# Reading a Mostly Greasy Surface: A Nanobody against FtsK

How do you hold on to a surface that offers mostly small, oily side chains and only a few charges? That is the problem posed by this site on the DNA translocase FtsK from *Sphingobium*, a protein of the family that moves DNA during bacterial cell division. The sequence shown may be one domain of it.

The target presents two faces. One is helical: A20, A23, F26 and L30 make it apolar, S31 and D35 add polarity, and R64 and K65 bring positive charge. The other is a run of loops, from I81 through P87 to I91 and A92, with little charge to grip.

The binder is a nanobody, a single antibody domain whose three loops, CDR1 to CDR3, do most of the touching. Both chains are numbered sequentially from their first residue.

Every structure and every binding effect described here is computed, not measured; whether any of these designs binds in reality is unknown.

Target sequence: MYEGHDGRPEPSRPAPAPTADDAERFTAALSLVVDHQNASTSWLQRQMRIGYNSAQRLIEELERKGVVGPPNHIGKRDVLISAGGQPAIAIATA

Starting nanobody, our first baseline: QVQLVETGGGLVQAGGSLRLSCAASGNIFSILTMGWFRQAPGKQRELVAAILVNGRTNYADSVKGRFTISRDNTKGSVYLQMNSLKPEDTAVYYCAASEFIILTEDEAYWGRGTQVTVSS

Modelled complex:
Amino acid sequence: MYEGHDGRPEPSRPAPAPTADDAERFTAALSLVVDHQNASTSWLQRQMRIGYNSAQRLIEELERKGVVGPPNHIGKRDVLISAGGQPAIAIATA
Amino acid sequence: QVQLVETGGGLVQAGGSLRLSCAASGNIFSILTMGWFRQAPGKQRELVAAILVNGRTNYADSVKGRFTISRDNTKGSVYLQMNSLKPEDTAVYYCAASEFIILTEDEAYWGRGTQVTVSS
């Protein structure tokens, strides 16, 4: 633990690129979460009839892509785009 | 890594129509947001239309009702149907794609652009 490193494990290899089936499942999850304004893993699991770990990975990917926020102290997540909202599109002026 | 190639630009009379196509290649199933931007000479690049992987769209006010964006997720393609074209639509049109909901210059993939010229 000592030697000035934070000690966090590093990924042993990069994740594989998504397949078409991965993208289709993700698209369904995106639509359910945004349309219902619900980022609950257990709710998503029931809607999609998938395993809890699969639903959790989808929620985490939605977070990585900016669709949902991180879990708060009770594990709840905000949905960061509204049900009728548009994609947030910005051109950075650098 | 994603590469984008636009086609379909050209010269058209005012009131006419064009259809732009953009083909993505590479890691296309990681793309969340695709869209079209345009830049007229001496002007800033501006959003024209964007579309999420689930089909939700956003349009600039200046093109609403005249332009339609669509995408084919299995091909990684995005299209812009431009109807009722006006001289002020003259610009280089750029295809853009992002893994994220927000397109930023540093995190988006950009095509080389295709010229659209609308003559009066």
């Amino acid at each position: 633990m000592y030697e000035g490193h934070d000690g966090r494990p590093e990924p042993s290899r990069p994740a594989p690129a998504p397949t078409a089936d991965d993208a289709e499942r993700f698209t369904a999850a995106l639509s359910l979460v945004v349309d219902h304004q619900n980022a609950s893993t257990s709710w998503l699991q029931r809607q999609m009839r998938i395993g809890y770990n699969s639903a959790q990975r989808l929620i985490e990917e939605l977070e990585r892509k900016g669709v949902v926020g991180p879990p708060n102290h009770i594990g709840k997540r905000d949905v960061l785009i509204s049900a009728g909202g548009q994609p947030a599109i910005a051109i950075a002026t650098a | 890594q994603v590469q984008l190639v636009e086609t379909g630009g050209g010269l058209v009379q005012a009131g006419g129509s064009l259809r732009l196509s953009c083909a993505a290649s590479g890691n296309i199933f990681s793309i969340l947001t695709m869209g079209w931007f345009r830049q007229a000479p001496g002007k800033q690049r501006e959003l024209v239309a964007a579309i999420l992987v689930n089909g939700r769209t956003n349009y600039a006010d200046s093109v609403k009702g005249r332009f339609t964006i669509s995408r084919d997720n299995t091909k990684g393609s995005v299209y812009l149907q431009m109807n009722s074209l006006k001289p002020e639509d003259t610009a280089v049109y750029y295809c853009a794609a992002s893994e994220f909901i927000i397109l930023t210059e540093d995190e988006a993939y950009w095509g080389r652009g295709t010229q659209v010229t609308v003559s009066s």

Each trial tests one or two substitutions on the current baseline. Try to guess each result from the heading.

## Trial 1: F100→Y

This CDR3 substitution leaves predicted binding about the same, so the baseline keeps F100. The phenylalanine rests against the target's K65; the tyrosine reaches both R64 and K65. Either way an aromatic ring lies beside positive charge, which may be why the added hydroxyl matters so little.

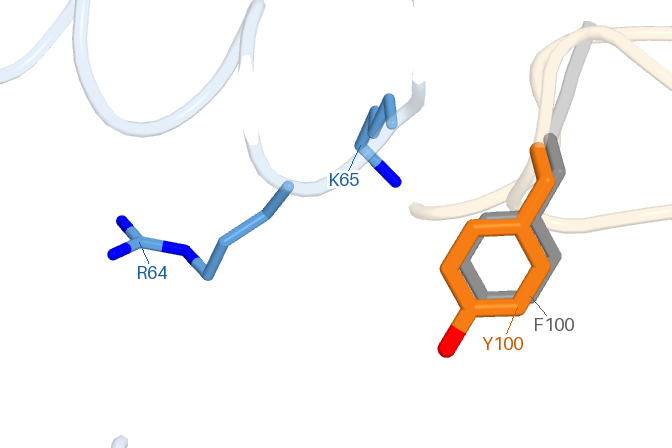
F100→Y in close-up with target residues R64 and K65; the old side chain is gray, the new one orange and the target blue. Throughout, dashed lines are the polar contacts of just the one model drawn; the discussion ignores those that don't recur across predictions.

## Trial 2: L32→Y

In CDR1, this substitution is strongly disfavored by the calculation, and L32 stays. Leucine lies against the target's K65. With tyrosine, the model no longer places the residue reliably, so there are no new contacts to interpret. A plausible inference is that the larger, more polar side chain does not suit this spot.

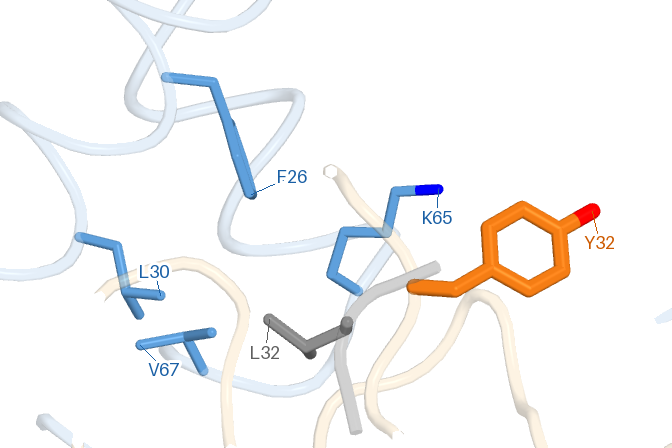
L32→Y in close-up, with target residues F26, L30, K65 and V67.

## Trial 3: N27→E + L32→W

This CDR1 pair is predicted to impair binding severely, and the baseline is unchanged. Before the change, N27 only grazes the target's A17 and P18, while L32 covers K65. Afterwards neither new residue has a trustworthy position. Tryptophan, like tyrosine, is much bulkier than leucine, so size may again be the difficulty, but the pair cannot tell us how much E27 contributes.

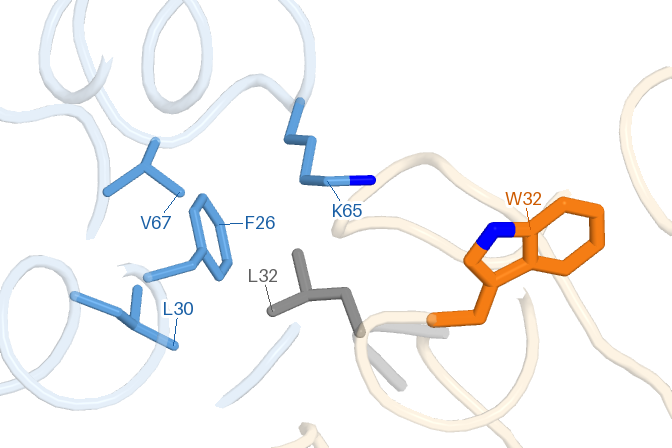
L32→W in close-up, with target residues F26, L30, K65 and V67.

## Trial 4: F29→Y

Here a single hydroxyl is added in CDR1, and the calculation strongly favors it. Y29 joins the baseline. Phenylalanine and tyrosine touch the same four target residues, P18, T19, A20 and A23, so the contacts do not explain the gain. Since the hydroxyl is the only chemical difference, we can infer that its polarity helps, without knowing how.

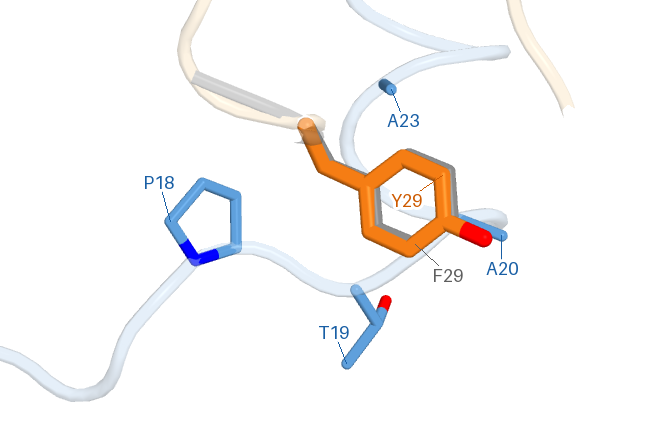
F29→Y in close-up, with target residues P18, T19, A20 and A23.

## Trial 5: Y29→F + I51→M

One substitution returns position 29 to phenylalanine; the other alters CDR2. Together they are strongly disfavored by the calculation, and the baseline keeps Y29 and I51. F29 covers the same target patch as Y29, and residue 51 makes only slight contact with the target's P87 in either form. Elsewhere, L32 moves from K65 to F26, while L52 and N58 lose P87. Losing the hydroxyl again fits the result, though M51 may share the blame.

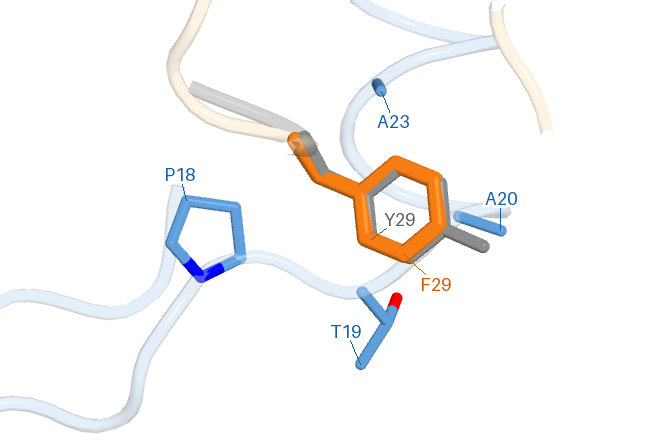
Y29→F in close-up, with target residues P18, T19, A20 and A23.

## Trial 6: I102→V + T104→M

This CDR3 pair is predicted to impair binding, and neither substitution is kept. V102 touches the target's A88 as well as A90, where I102 has only A90. M104 settles against A92, which T104 merely brushes. Contact increases while the prediction worsens, so the contacts offer no explanation, and the pair does not show which change is responsible.

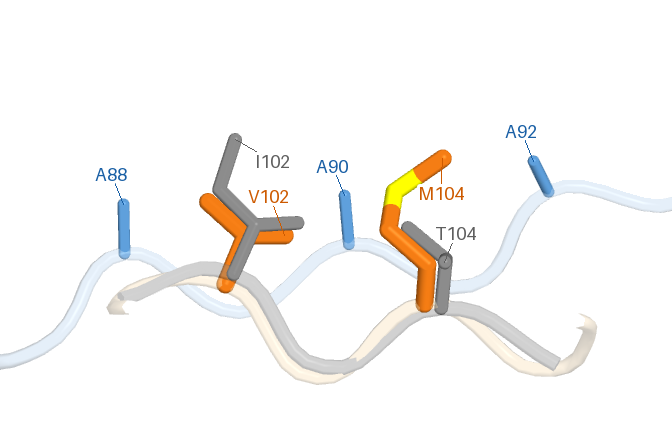
I102→V and T104→M in close-up, with target residues A88, A90 and A92.

## Trial 7: L32→Y + F100→M

With one substitution in CDR1 and one in CDR3, this pair is strongly disfavored by the calculation. The baseline stands. L32 had been lying on the target's K65, and F100 on R64 and K65; neither replacement is placed with confidence. Y32 alone fared just as badly in Trial 2, so it may be enough to account for this result. M100 remains unjudged.

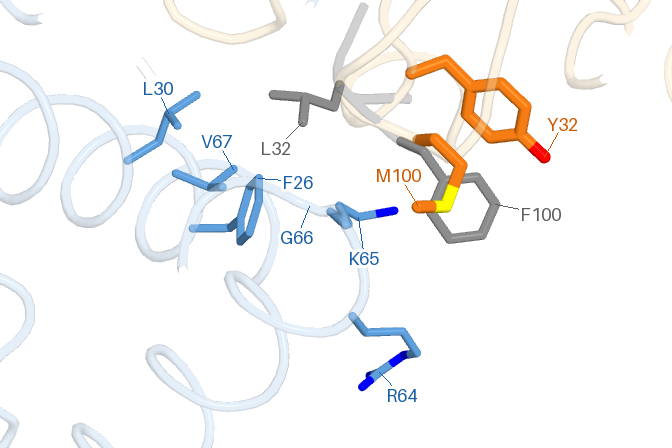
L32→Y and F100→M in close-up, with target residues F26, L30, R64, K65, G66 and V67.

## Trial 8: Y29→L + N58→D

This combination of CDR1 and CDR2 substitutions is predicted to impair binding severely, and both original residues remain. L29 still covers P18, T19, A20 and A23 on the target, but it has neither a ring nor a hydroxyl. D58 keeps P87 and I89 but loses Q86, and the binder's E99 loses its salt bridge with the target's R64. The missing hydroxyl at 29 is a reasonable suspect; the new charge at 58 is another.

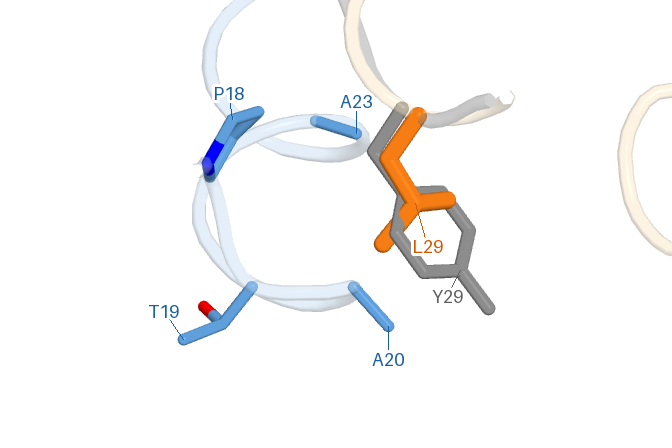
Y29→L in close-up, with target residues P18, T19, A20 and A23.

## Trial 9: N58→L + I101→F

Now CDR2 and CDR3 change together, and the result is disfavored by the calculation. The baseline does not move. L58 keeps the target's Q86 and P87 but gives up I89. F101 retains its backbone hydrogen bond with K65 and its hold on G66 and I81, and spreads onto Q86, P87 and A88. Binder residue L103 even gains backbone hydrogen bonds with A88 and A90, while F100 loses R64. On balance the contacts look richer, so they do not explain the decline.

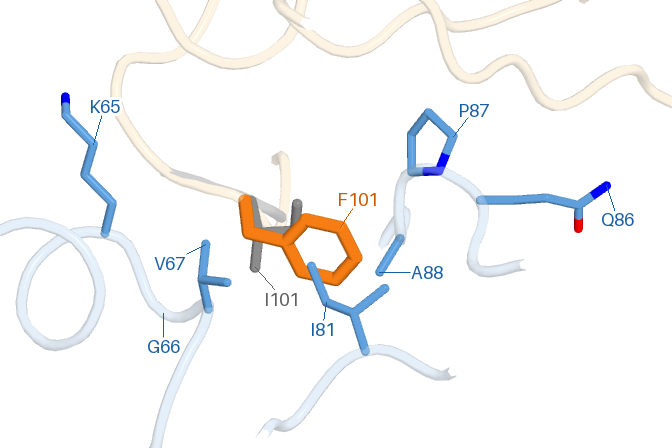
I101→F in close-up, with target residues K65, G66, V67, I81, Q86, P87 and A88.

## Trial 10: T57→A + I102→V

This pair, from CDR2 and CDR3, is predicted to improve binding, and both substitutions enter the baseline. T57 had only light contact with the target's Q86 and P87, and A57 has no steady contact at all. V102 sits on A88 where I102 sat on A90. One possible reason is that little is lost by trimming a polar side chain that was hardly engaged. V102 also appeared in the disfavored pair of Trial 6, so its effect may depend on its partner.

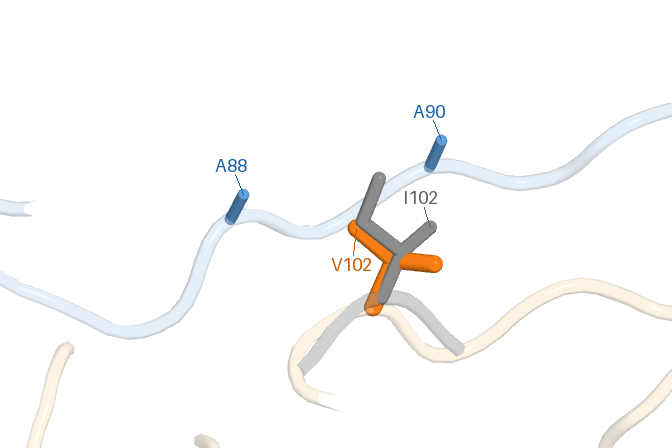
I102→V in close-up, with target residues A88 and A90.

## Trial 11: I101→V

Shortening this CDR3 side chain makes no real difference to predicted binding, and I101 is retained. V101 keeps the backbone hydrogen bond with the target's K65, still covers G66 and I81, and adds V67. Meanwhile L47 loses I89 and L52 loses P87. Both side chains are compact and apolar, which may explain why they are nearly interchangeable.

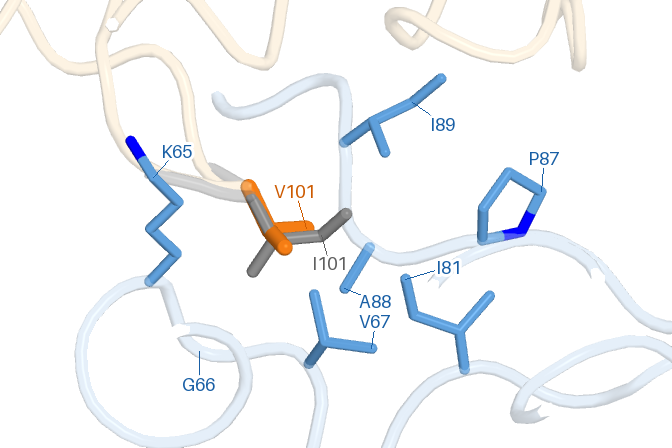
I101→V in close-up, with target residues K65, G66, V67, I81, P87, A88 and I89.

## Trial 12: N54→D + E105→P

With a negative charge added in CDR2 and another removed from CDR3, this pair is favored by the calculation. D54 and P105 become part of the baseline. D54 keeps what N54 had: contact with the target's L30 and a hydrogen bond to S31. E105 only skims I91, A92 and T93, whereas P105 sits firmly on A92, and the framework residue F37 now reaches A92 too. An uncharged side chain plausibly suits this oily stretch better, but the pair does not separate the two contributions.

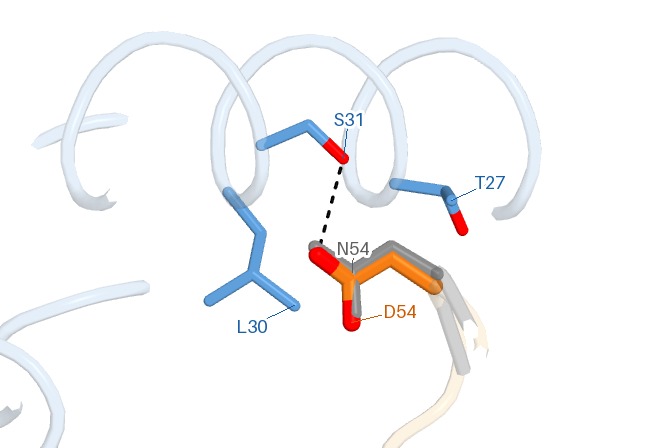
N54→D in close-up, with target residues T27, L30 and S31.

## Trial 13: V53→S + L103→I

Predicted binding is essentially unchanged by this CDR2 and CDR3 pair, so V53 and L103 stay. V53 covers the target's F26 and T27; S53 gives up F26 but forms a hydrogen bond to T27. I103 makes light contact with I89, A90, I91 and A92, where L103 touches only A90. A polar contact may be compensating for a lost apolar one.

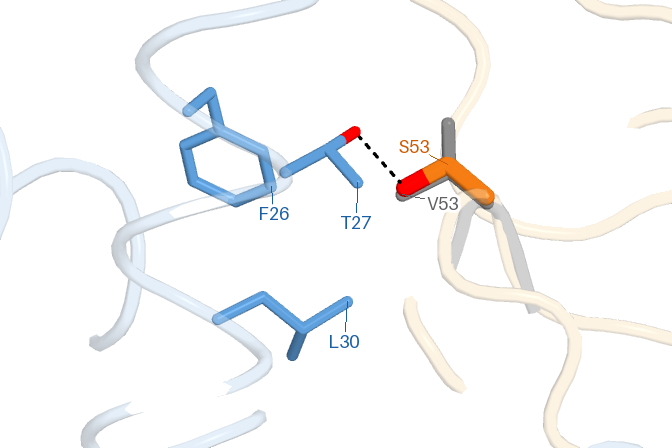
V53→S in close-up, with target residues F26, T27 and L30.

## Trial 14: A50→F + I101→M

Two larger side chains, in CDR2 and CDR3, leave the prediction about level. The baseline holds. F50 lies on the target's P87 and I89, where A50 only grazed P87, and M101 adds P87 to its existing contacts. In exchange, F37 loses A92, N58 loses P87, and the binder's E99 comes near the target's E61, a like charge. The gains and losses may roughly cancel.

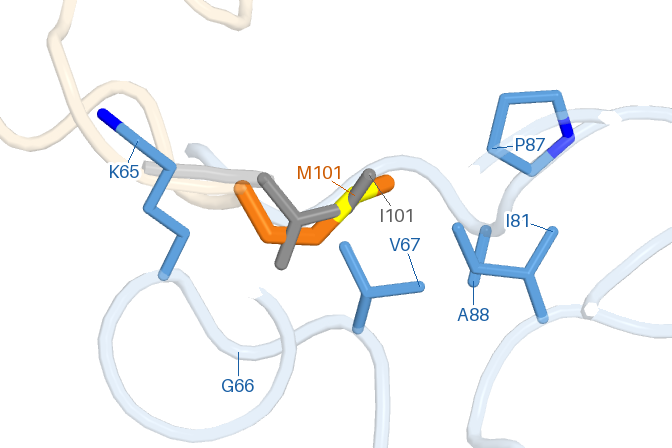
I101→M in close-up, with target residues K65, G66, V67, I81, P87 and A88.

## Trial 15: Y29→F + L103→I

This CDR1 and CDR3 pair is strongly disfavored by the calculation, and Y29 and L103 remain. F29 again touches P18, T19, A20 and A23 on the target, just as Y29 does. F37 loses A92 and V53 loses F26. Because I103 came at no clear cost in Trial 13, the lost hydroxyl at 29 is the likelier cause.

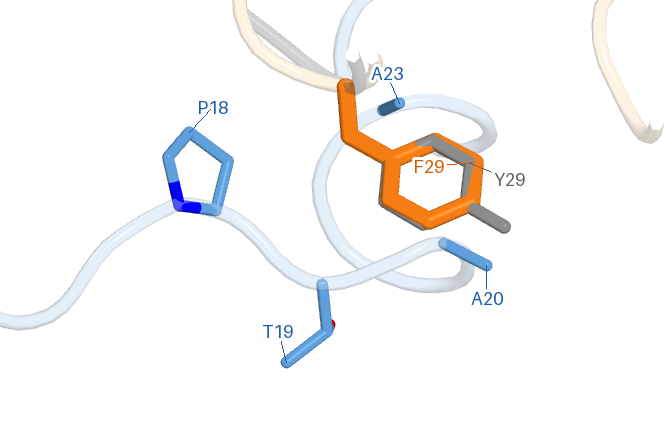
Y29→F in close-up, with target residues P18, T19, A20 and A23.

## Trial 16: L32→V + L103→I

Another pair across CDR1 and CDR3, this one has no appreciable predicted effect, and the baseline is kept. V32 touches F26 as well as K65 on the target, while I103 still makes only slight contact with A90. R56, I101 and V102 pick up small contacts, but E99 loses its salt bridge with R64. Valine is compact and apolar like leucine, which may be why position 32 accepts it.

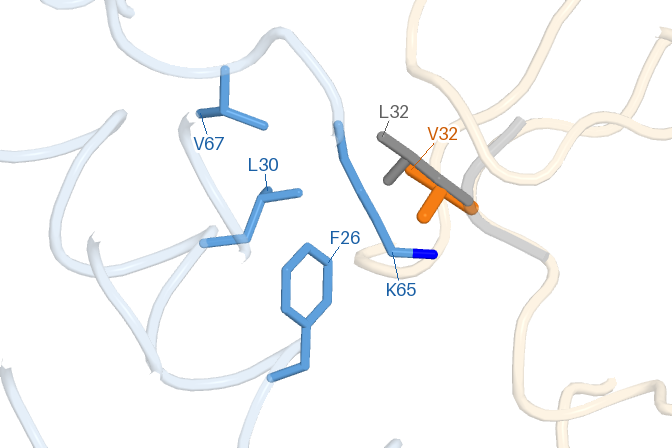
L32→V in close-up, with target residues F26, L30, K65 and V67.

## What this target wants from a binder

The best design is the baseline set in Trial 12. It carries F29→Y, N54→D, T57→A, I102→V and E105→P, and the calculation strongly favors it over the starting nanobody.

Final nanobody: QVQLVETGGGLVQAGGSLRLSCAASGNIYSILTMGWFRQAPGKQRELVAAILVDGRANYADSVKGRFTISRDNTKGSVYLQMNSLKPEDTAVYYCAASEFIVLTPDEAYWGRGTQVTVSS

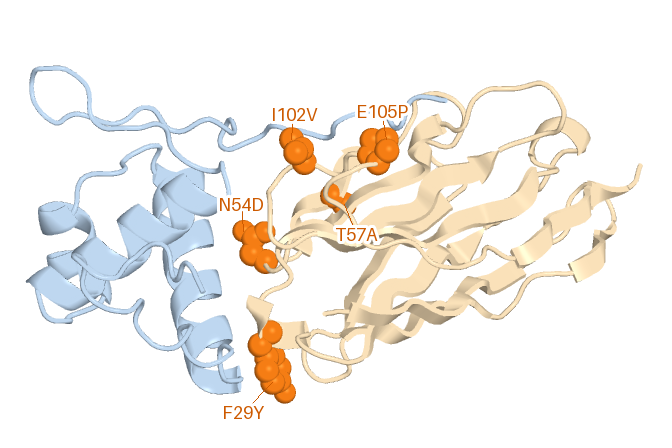
The whole final complex, with the target pale blue, the binder pale orange and the side chains that differ from the start shown as orange spheres.

The predictions favor tyrosine at binder position 29, against the target's P18, T19, A20 and A23. Adding it alone brought a large gain, and every trial that removed it fell far behind, though always with a second substitution present. Matching the shape of the patch is not enough: phenylalanine touches the same residues.

At position 32, beside K65, they favor a compact apolar side chain. Leucine and valine serve about equally, while designs with tyrosine or tryptophan do very poorly. Position 101 also suits an apolar residue: isoleucine and valine are equivalent, methionine is tolerated alongside F50, and phenylalanine appeared only in a disfavored pair.

Near R64 and K65, an aromatic residue at 100 works with or without a hydroxyl. In the final model, E99 forms salt bridges with both of these target residues, and R56 forms one with D35. Neither position was varied, so keeping these matched charges is sensible but untested advice.

At 54, a polar side chain that can hydrogen-bond to S31 fits, and toward A92 an uncharged residue such as proline at 105 looks suitable. D54 and P105 arrived together, as did A57 and V102, so credit within each pair stays open.

What should we avoid? Bulky aromatics at 32, the loss of tyrosine at 29, and the assumption that more contact means better binding. Trials 6 and 9 both gained contacts and were still predicted to bind less well.